Engineer: This site on the coil containing protein from Bertelyvirus is a helical surface where leucines and other nonpolar residues lie among polar and charged ones. A nanobody has to cover the greasy parts while leaving the polar groups either a partner or access to water.

The target sequence is: MELHELREEVESGRRMLSSEAVDHLREIGEPYVKLQKELAQVGGPYLSTGYEFPMDVQGYEESHHKGEATVYVWGSWTRRGCTDKESCHLPSAYVYGTLSEQANILSGIRQQIANLQGAKAAAAEKAQHAEYLRLKQIYEPGNG

The starting nanobody is: EVQLVESGGGLVQAGGSLRLSCVASGITISNGFLAWYRQPPGNERDWVATIHGSRTLYADSVKGRFTVSRDNAKNTLYLQMNSLEPEDTATYYCWDVVNNIWGQGTLVTVSS

Co-folded model of the target and the binder:
């Protein structure tokens, strides 16, 4: 699907759905939402929308979320016989980006996850060392 | 356990062709952002190609000579390399961007 076709379909999505646009939004949206969920799990910024791409897409439209232009996608998600409402905001820069721009955005999120994981590991190591020093002071007082 | 395993490398004369394979296990690659990278001897890893869905992107140095493709039934990513040049000599890696998983690489040597 060409970029201008996708933009036209998203603009019209409130009134009628295009199966091609739904498939495209799912194809790019699922990996994005997965990474944002992983980012939140390691202490990154929390997104106020759901962490699942809708299984049954009922609409999409251009929107704004937290000061950024987005494509808002909503629908339902069924698991274990229960159906819930699901929605997500995909940044417009991601949705309308080239493959290279999309890959760069995803790589950036992966780097943020790695940075937070590294910071968490460093904090744990510092806490372990502080406990070692505390125990050393208890068992070796006046040794220096 | 999640793994990517490259194969198909070897020695080939300039102008020749090879097809590399990257077999995934523990993950499904059908909707992945997947890339090929290469590391020439003594150099840093360079980007070669990216694929997501039906979309592909290639480095200028390989455009027109290399083709990336995917077989979802075999959970395998391919790199078809044609018109090989000595400068294509490198260890070739596949990478899953979303899962951050690298293969161990397969060596390609192009002799003049």

How do the two meet?

Analyst: All structures and binding outcomes here are computed predictions, with no experiment behind them. In the binder's CDR1, N31 hydrogen bonds to the backbone of target E27, and F33 rests against target P31, L99, Q102 and L106. In CDR2, H52 also bonds to that backbone and touches target I28, T50 and R55 lie against target L99, R55 hydrogen bonds to target Q102, and L57 touches target S100. In CDR3, V98, N99 and N100 between them meet target K34, L35 and R110. This design is the current lead until a variant improves on it.

Engineer: What happens with S54N in CDR2 and V98S in CDR3?

Analyst: Predicted binding is greatly reduced, and the variant has no reliable placement on the target. S54 only grazes target E27, whereas V98 lies against target K34 and L35 and bonds through its backbone to target R110. Serine plausibly gives up useful nonpolar contact, but the two mutations cannot be separated.

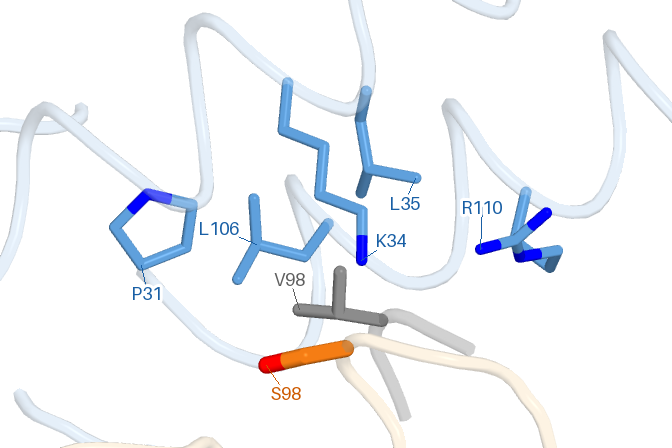
V98S overlaid on the earlier pose near target K34, L35 and R110, with the old side chain gray, the new one orange and target residues blue. Here and below, any dashes link polar atoms that lie close in one sampled model; the discussion ignores those that don't recur across predictions.

Engineer: And G53R, in CDR2?

Analyst: It is predicted to bind worse. Arginine leans on target E27, which glycine hardly reaches, but binder N31 and H52 lose their hydrogen bonds to the E27 backbone, and H52 leaves target I28. The added bulk seems to unsettle its neighbours.

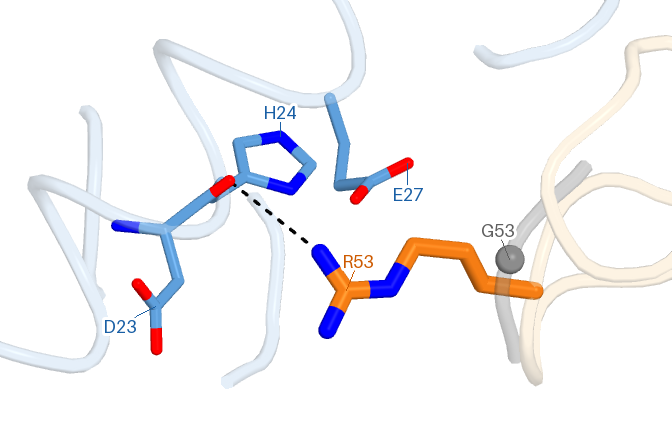
G53R beside target D23, H24 and E27.

Engineer: How about F33L with R55P?

Analyst: That variant is predicted to bind far more weakly, with no dependable pose. Leucine replaces a ring that spans target P31, L99, Q102 and L106, while proline removes the side chain that bonds to Q102 and constrains the CDR2 backbone. Either could be responsible.

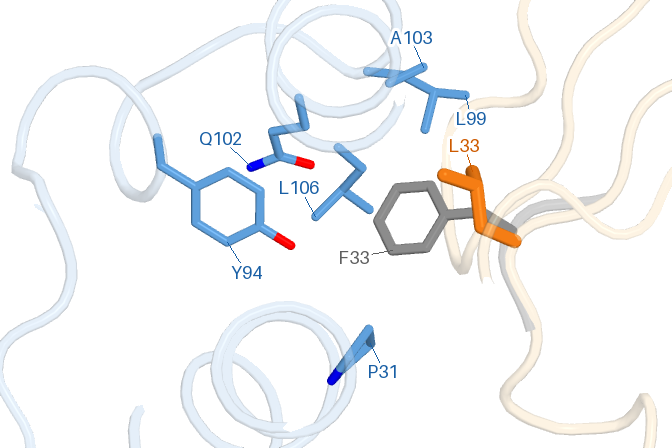
F33L overlaid on the earlier pose among target P31, L99, Q102 and L106.

Engineer: What does T50Y do?

Analyst: Predicted binding is essentially unchanged. Tyrosine keeps threonine's contact with target L99 and extends to target A103, while binder V97 gains contact with target L106. There is evidently room for a ring, but the extra contacts bring no clear benefit, and the current lead keeps T50.

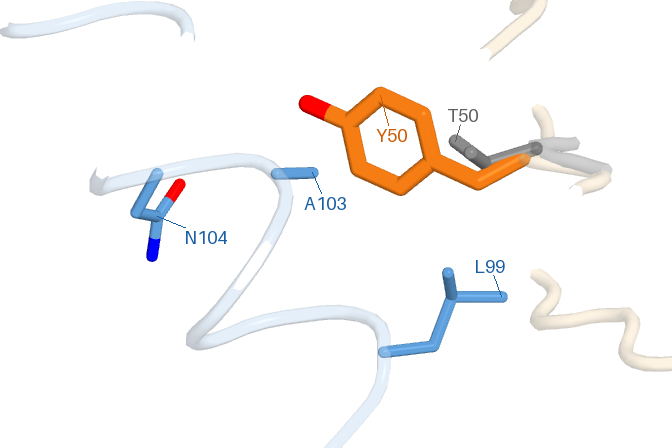
T50Y with target L99, A103 and N104.

Engineer: What about F33V together with W95L in CDR3?

Analyst: Predicted affinity is much lower, and no trustworthy pose emerges. Valine is probably too short to cover the patch around target L99 and L106 as F33 does. W95 only brushes target S107, but it could support the binder's own structure, so neither mutation takes the blame alone.

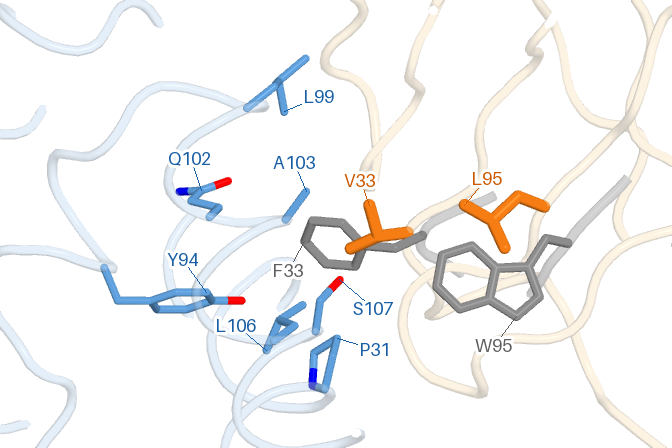
F33V and W95L with target P31, L99, L106 and S107.

Engineer: And R55L by itself?

Analyst: It is predicted to bind far worse, without a settled pose. Leucine could in principle lie against target L99, but it cannot replace arginine's hydrogen bond to target Q102. That suggests nonpolar contact alone is not enough here.

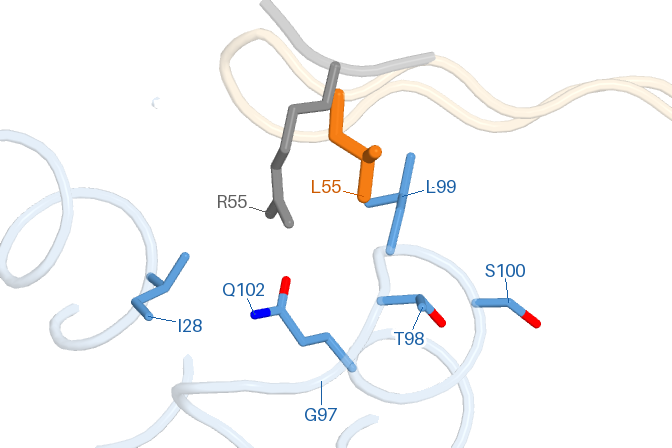
R55L overlaid on the earlier pose near target I28, L99 and Q102.

Engineer: How does N31I with G53A fare?

Analyst: Predicted binding is reduced, and the placement is uncertain. Isoleucine cannot make asparagine's hydrogen bond to the backbone of target E27, and alanine adds a methyl group near that same residue. Their separate effects are unknown.

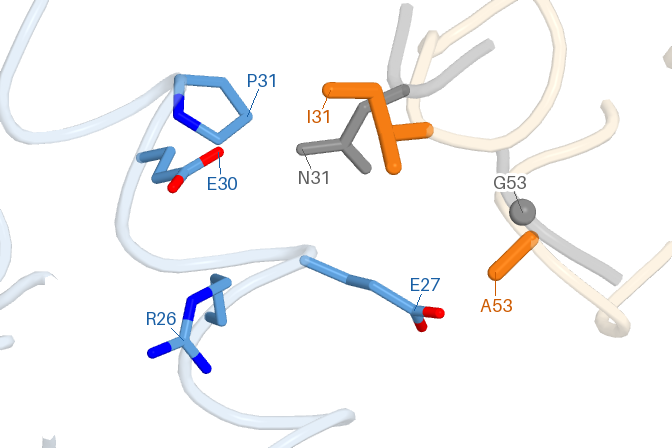
N31I and G53A near target R26, E27, E30 and P31.

Engineer: What about L57D, in CDR2?

Analyst: This variant is predicted to bind better and becomes the current lead. Leucine merely touches target S100, whereas aspartate hydrogen bonds to it and rests against target L99. Binder W95 and V97 also settle against target S107 and L106, respectively, although binder N31 loses its bond to target E27. A polar partner may suit the serine better, and the closer CDR3 fit may contribute.

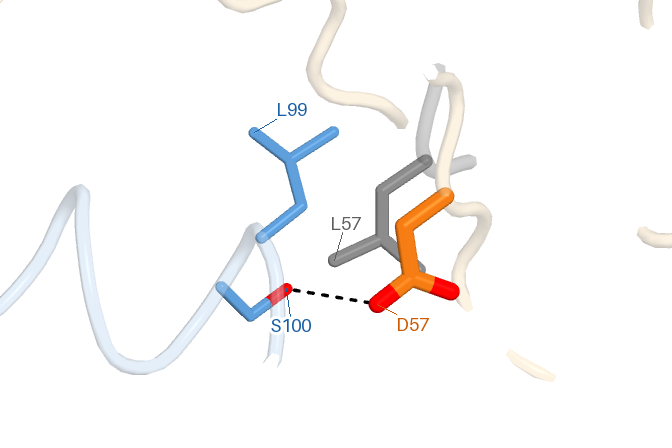
L57D beside target L99 and S100.

Engineer: With D57 carried forward, what do H52L and R55Q do?

Analyst: Predicted binding is sharply reduced. L52 touches target E27, I28 and L99 but lacks histidine's bond to the E27 backbone. Q55 bonds to target H24 and E27 instead of Q102. Despite some new contacts elsewhere, binder F33 leaves target P31, and D57 loses its bond to target S100. Losing the Q102 link is a plausible cause, though the pair does not isolate it.

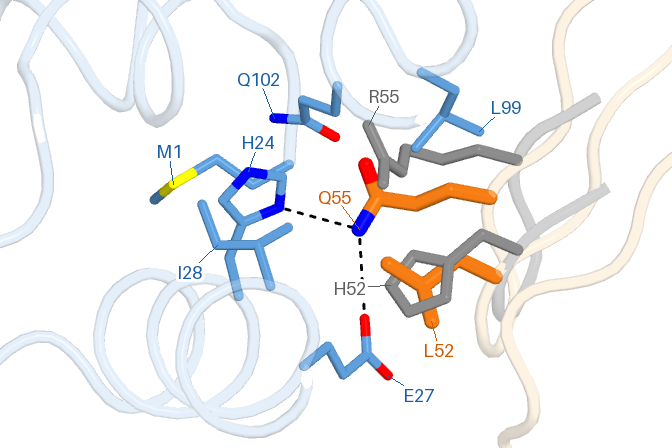
H52L and R55Q with target H24, E27, I28, L99 and Q102.

Engineer: And R55F?

Analyst: It is predicted to bind much more weakly, and no credible pose is found. Phenylalanine offers surface for target L99 but no hydrogen bond for target Q102. As with leucine, the inference is that arginine's long reach and charged tip matter.

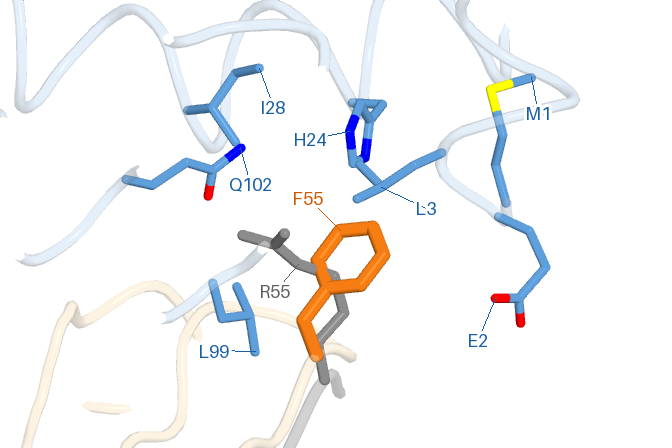
R55F among target H24, I28, L99 and Q102.

Engineer: What comes of pairing T50Y with H52F?

Analyst: Predicted affinity is higher, and both mutations join D57 in the current lead. Y50 reaches beyond target L99 to S100 and A103. F52 gives up histidine's hydrogen bond but covers target P31 and L99 as well as E27 and I28. Binder V97 shifts from target L106 to A103, while the contact of F33 with target P31 and the bond from D57 to target S100 disappear. Broader aromatic coverage may outweigh those losses. T50Y alone is neutral on the starting design, but H52F has no separate variant, so the credit stays with the pair.

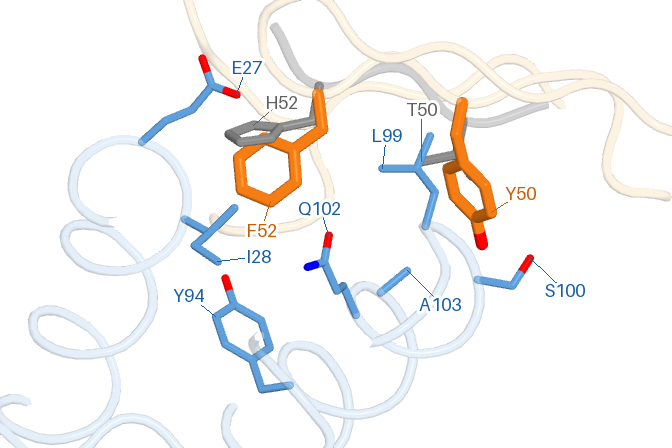
T50Y and H52F with target E27, I28, L99, S100 and A103.

Engineer: How does N31E do on that background?

Analyst: Predicted binding is about the same, so N31 stays. In the current lead this asparagine has no persistent target contact, and glutamate makes none either, which probably explains the tolerance.

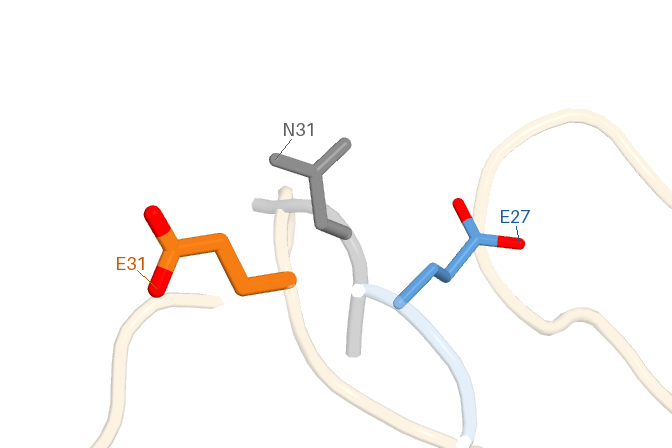
N31E near target E27.

Engineer: And N31H with G53R?

Analyst: The pair is predicted to bind far worse. Binder position 31 still makes no lasting contact, while R53 forms a salt bridge with target E27. However, binder F52 and V98 both leave target P31, and N99 loses its hydrogen bond to target K34. The new charge pair appears not to repay that wider disturbance.

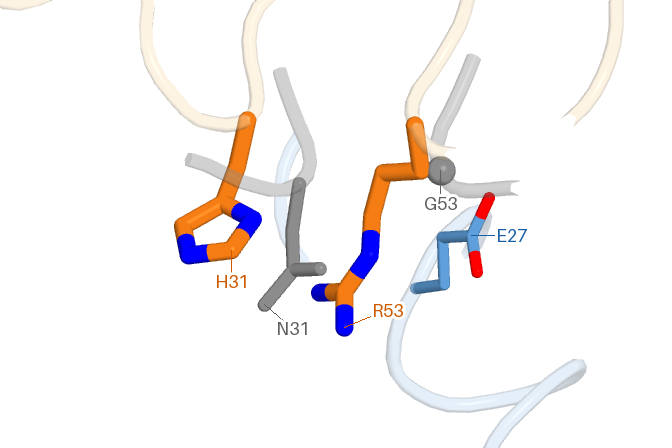
N31H and G53R near target E27.

Engineer: What about G53R with T56K, both in CDR2?

Analyst: Predicted affinity is lower. Arginine makes fuller contact with target E27 than glycine does, and lysine, like threonine, only skims target L99. These contacts do not explain the decline.

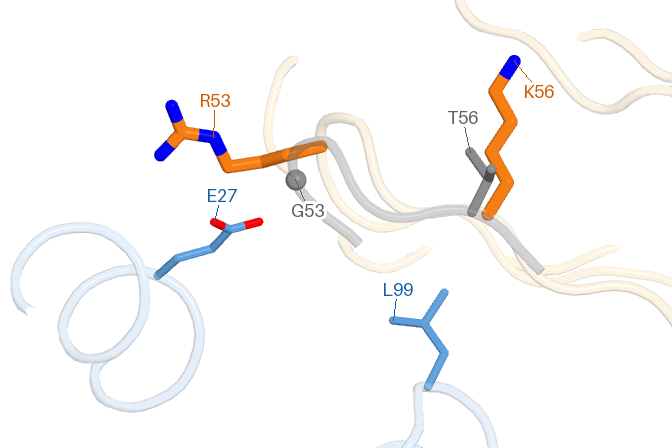
G53R and T56K with target E27 and L99.

Engineer: What does G53K give?

Analyst: It is predicted to bind more weakly. Lysine forms a salt bridge with target E27, and binder W47 and V97 gain contacts with target S100 and L106, respectively. The cost is not apparent from the contacts, though the loop may benefit from glycine's backbone freedom.

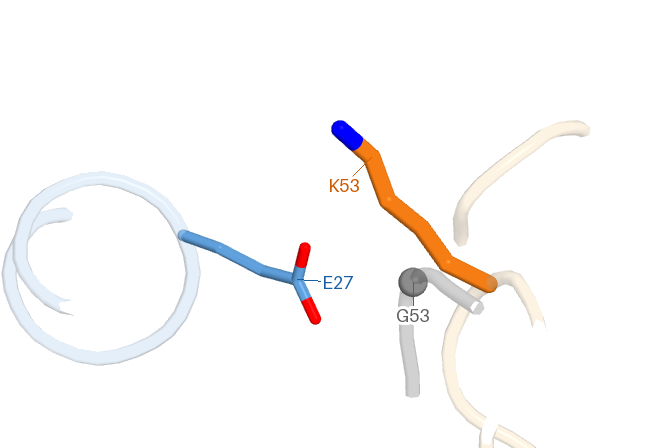
G53K beside target E27.

Engineer: And G53R alone on the current lead?

Analyst: Predicted binding is reduced. Arginine lies along target E27 and forms a salt bridge with target E30. Exposed charge pairs compete with water and restrain flexible side chains, so this one may be worth little.

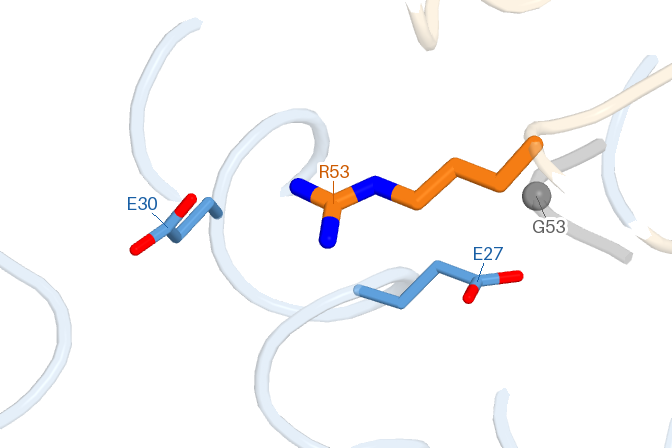
G53R with target E27 and E30.

Engineer: How about T56K alone?

Analyst: Predicted binding is effectively unchanged, and T56 stays. Both side chains make only glancing contact with target L99. This points to arginine as the likelier liability when G53R and T56K come together.

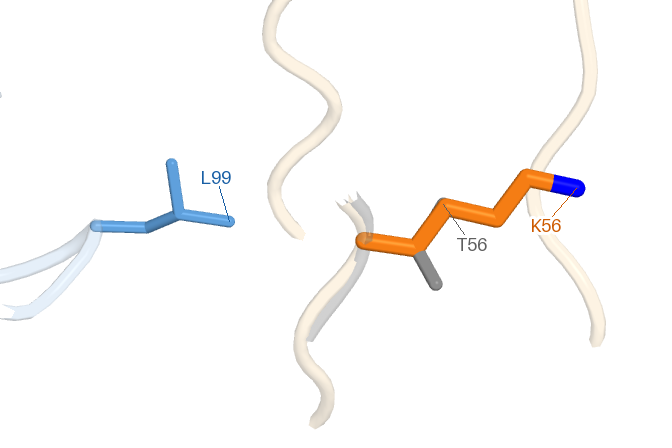
T56K near target L99.

Engineer: What happens when G53R is combined with V97I in CDR3?

Analyst: Predicted affinity is roughly level, so neither mutation is kept. R53 forms a salt bridge with target E27. I97 trades valine's contact with target A103 for L106 and bonds through its backbone to target R110. Binder Y50 and D57 gain hydrogen bonds to target N104 and S100, F33 shifts from target A103 to P31, and F52 loses target I28 and P31. Since G53R alone lowers predicted binding, V97I seems to compensate, though its effect alone is unknown.

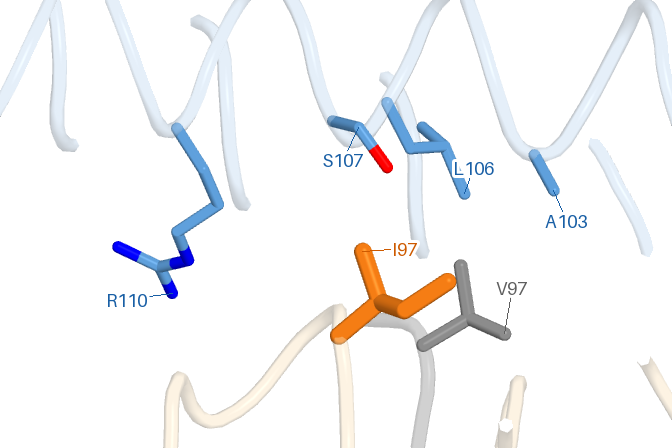
V97I with target A103, L106, S107 and R110.

Engineer: Which design comes out best overall?

Analyst: The one carrying T50Y, H52F and L57D. It is predicted to bind far better than the start, with moderate confidence in the modelled interface.

Its sequence is: EVQLVESGGGLVQAGGSLRLSCVASGITISNGFLAWYRQPPGNERDWVAYIFGSRTDYADSVKGRFTVSRDNAKNTLYLQMNSLEPEDTATYYCWDVVNNIWGQGTLVTVSS

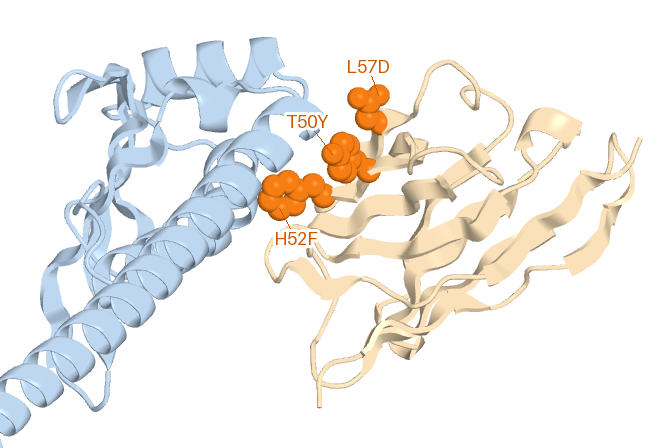
The whole final complex, with the target pale blue, the binder pale orange and the side chains changed by T50Y, H52F and L57D as orange spheres.

Engineer: So what does this target want from a binder?

Analyst: The predictions favor aromatic side chains at binder positions 33, 50 and 52, gathered around target L99 and spreading toward I28, P31, A103 and L106. They favor arginine at binder 55, reaching target Q102, and aspartate over leucine at 57, although its bond to target S100 is absent from the final model. In CDR3, V97 and V98 supply compact nonpolar contact, the V98 backbone bonds to target R110, and N99 bonds to target K34.

They disfavor replacing binder R55, and every variant that shrinks F33 or makes V98 polar has much lower predicted affinity, though each carries a second mutation. Binder positions 31 and 56 tolerate glutamate and lysine, respectively, without gain. At binder 53 the predictions favor keeping glycine, since no variant that puts a positive charge there improves predicted binding, even when a salt bridge forms.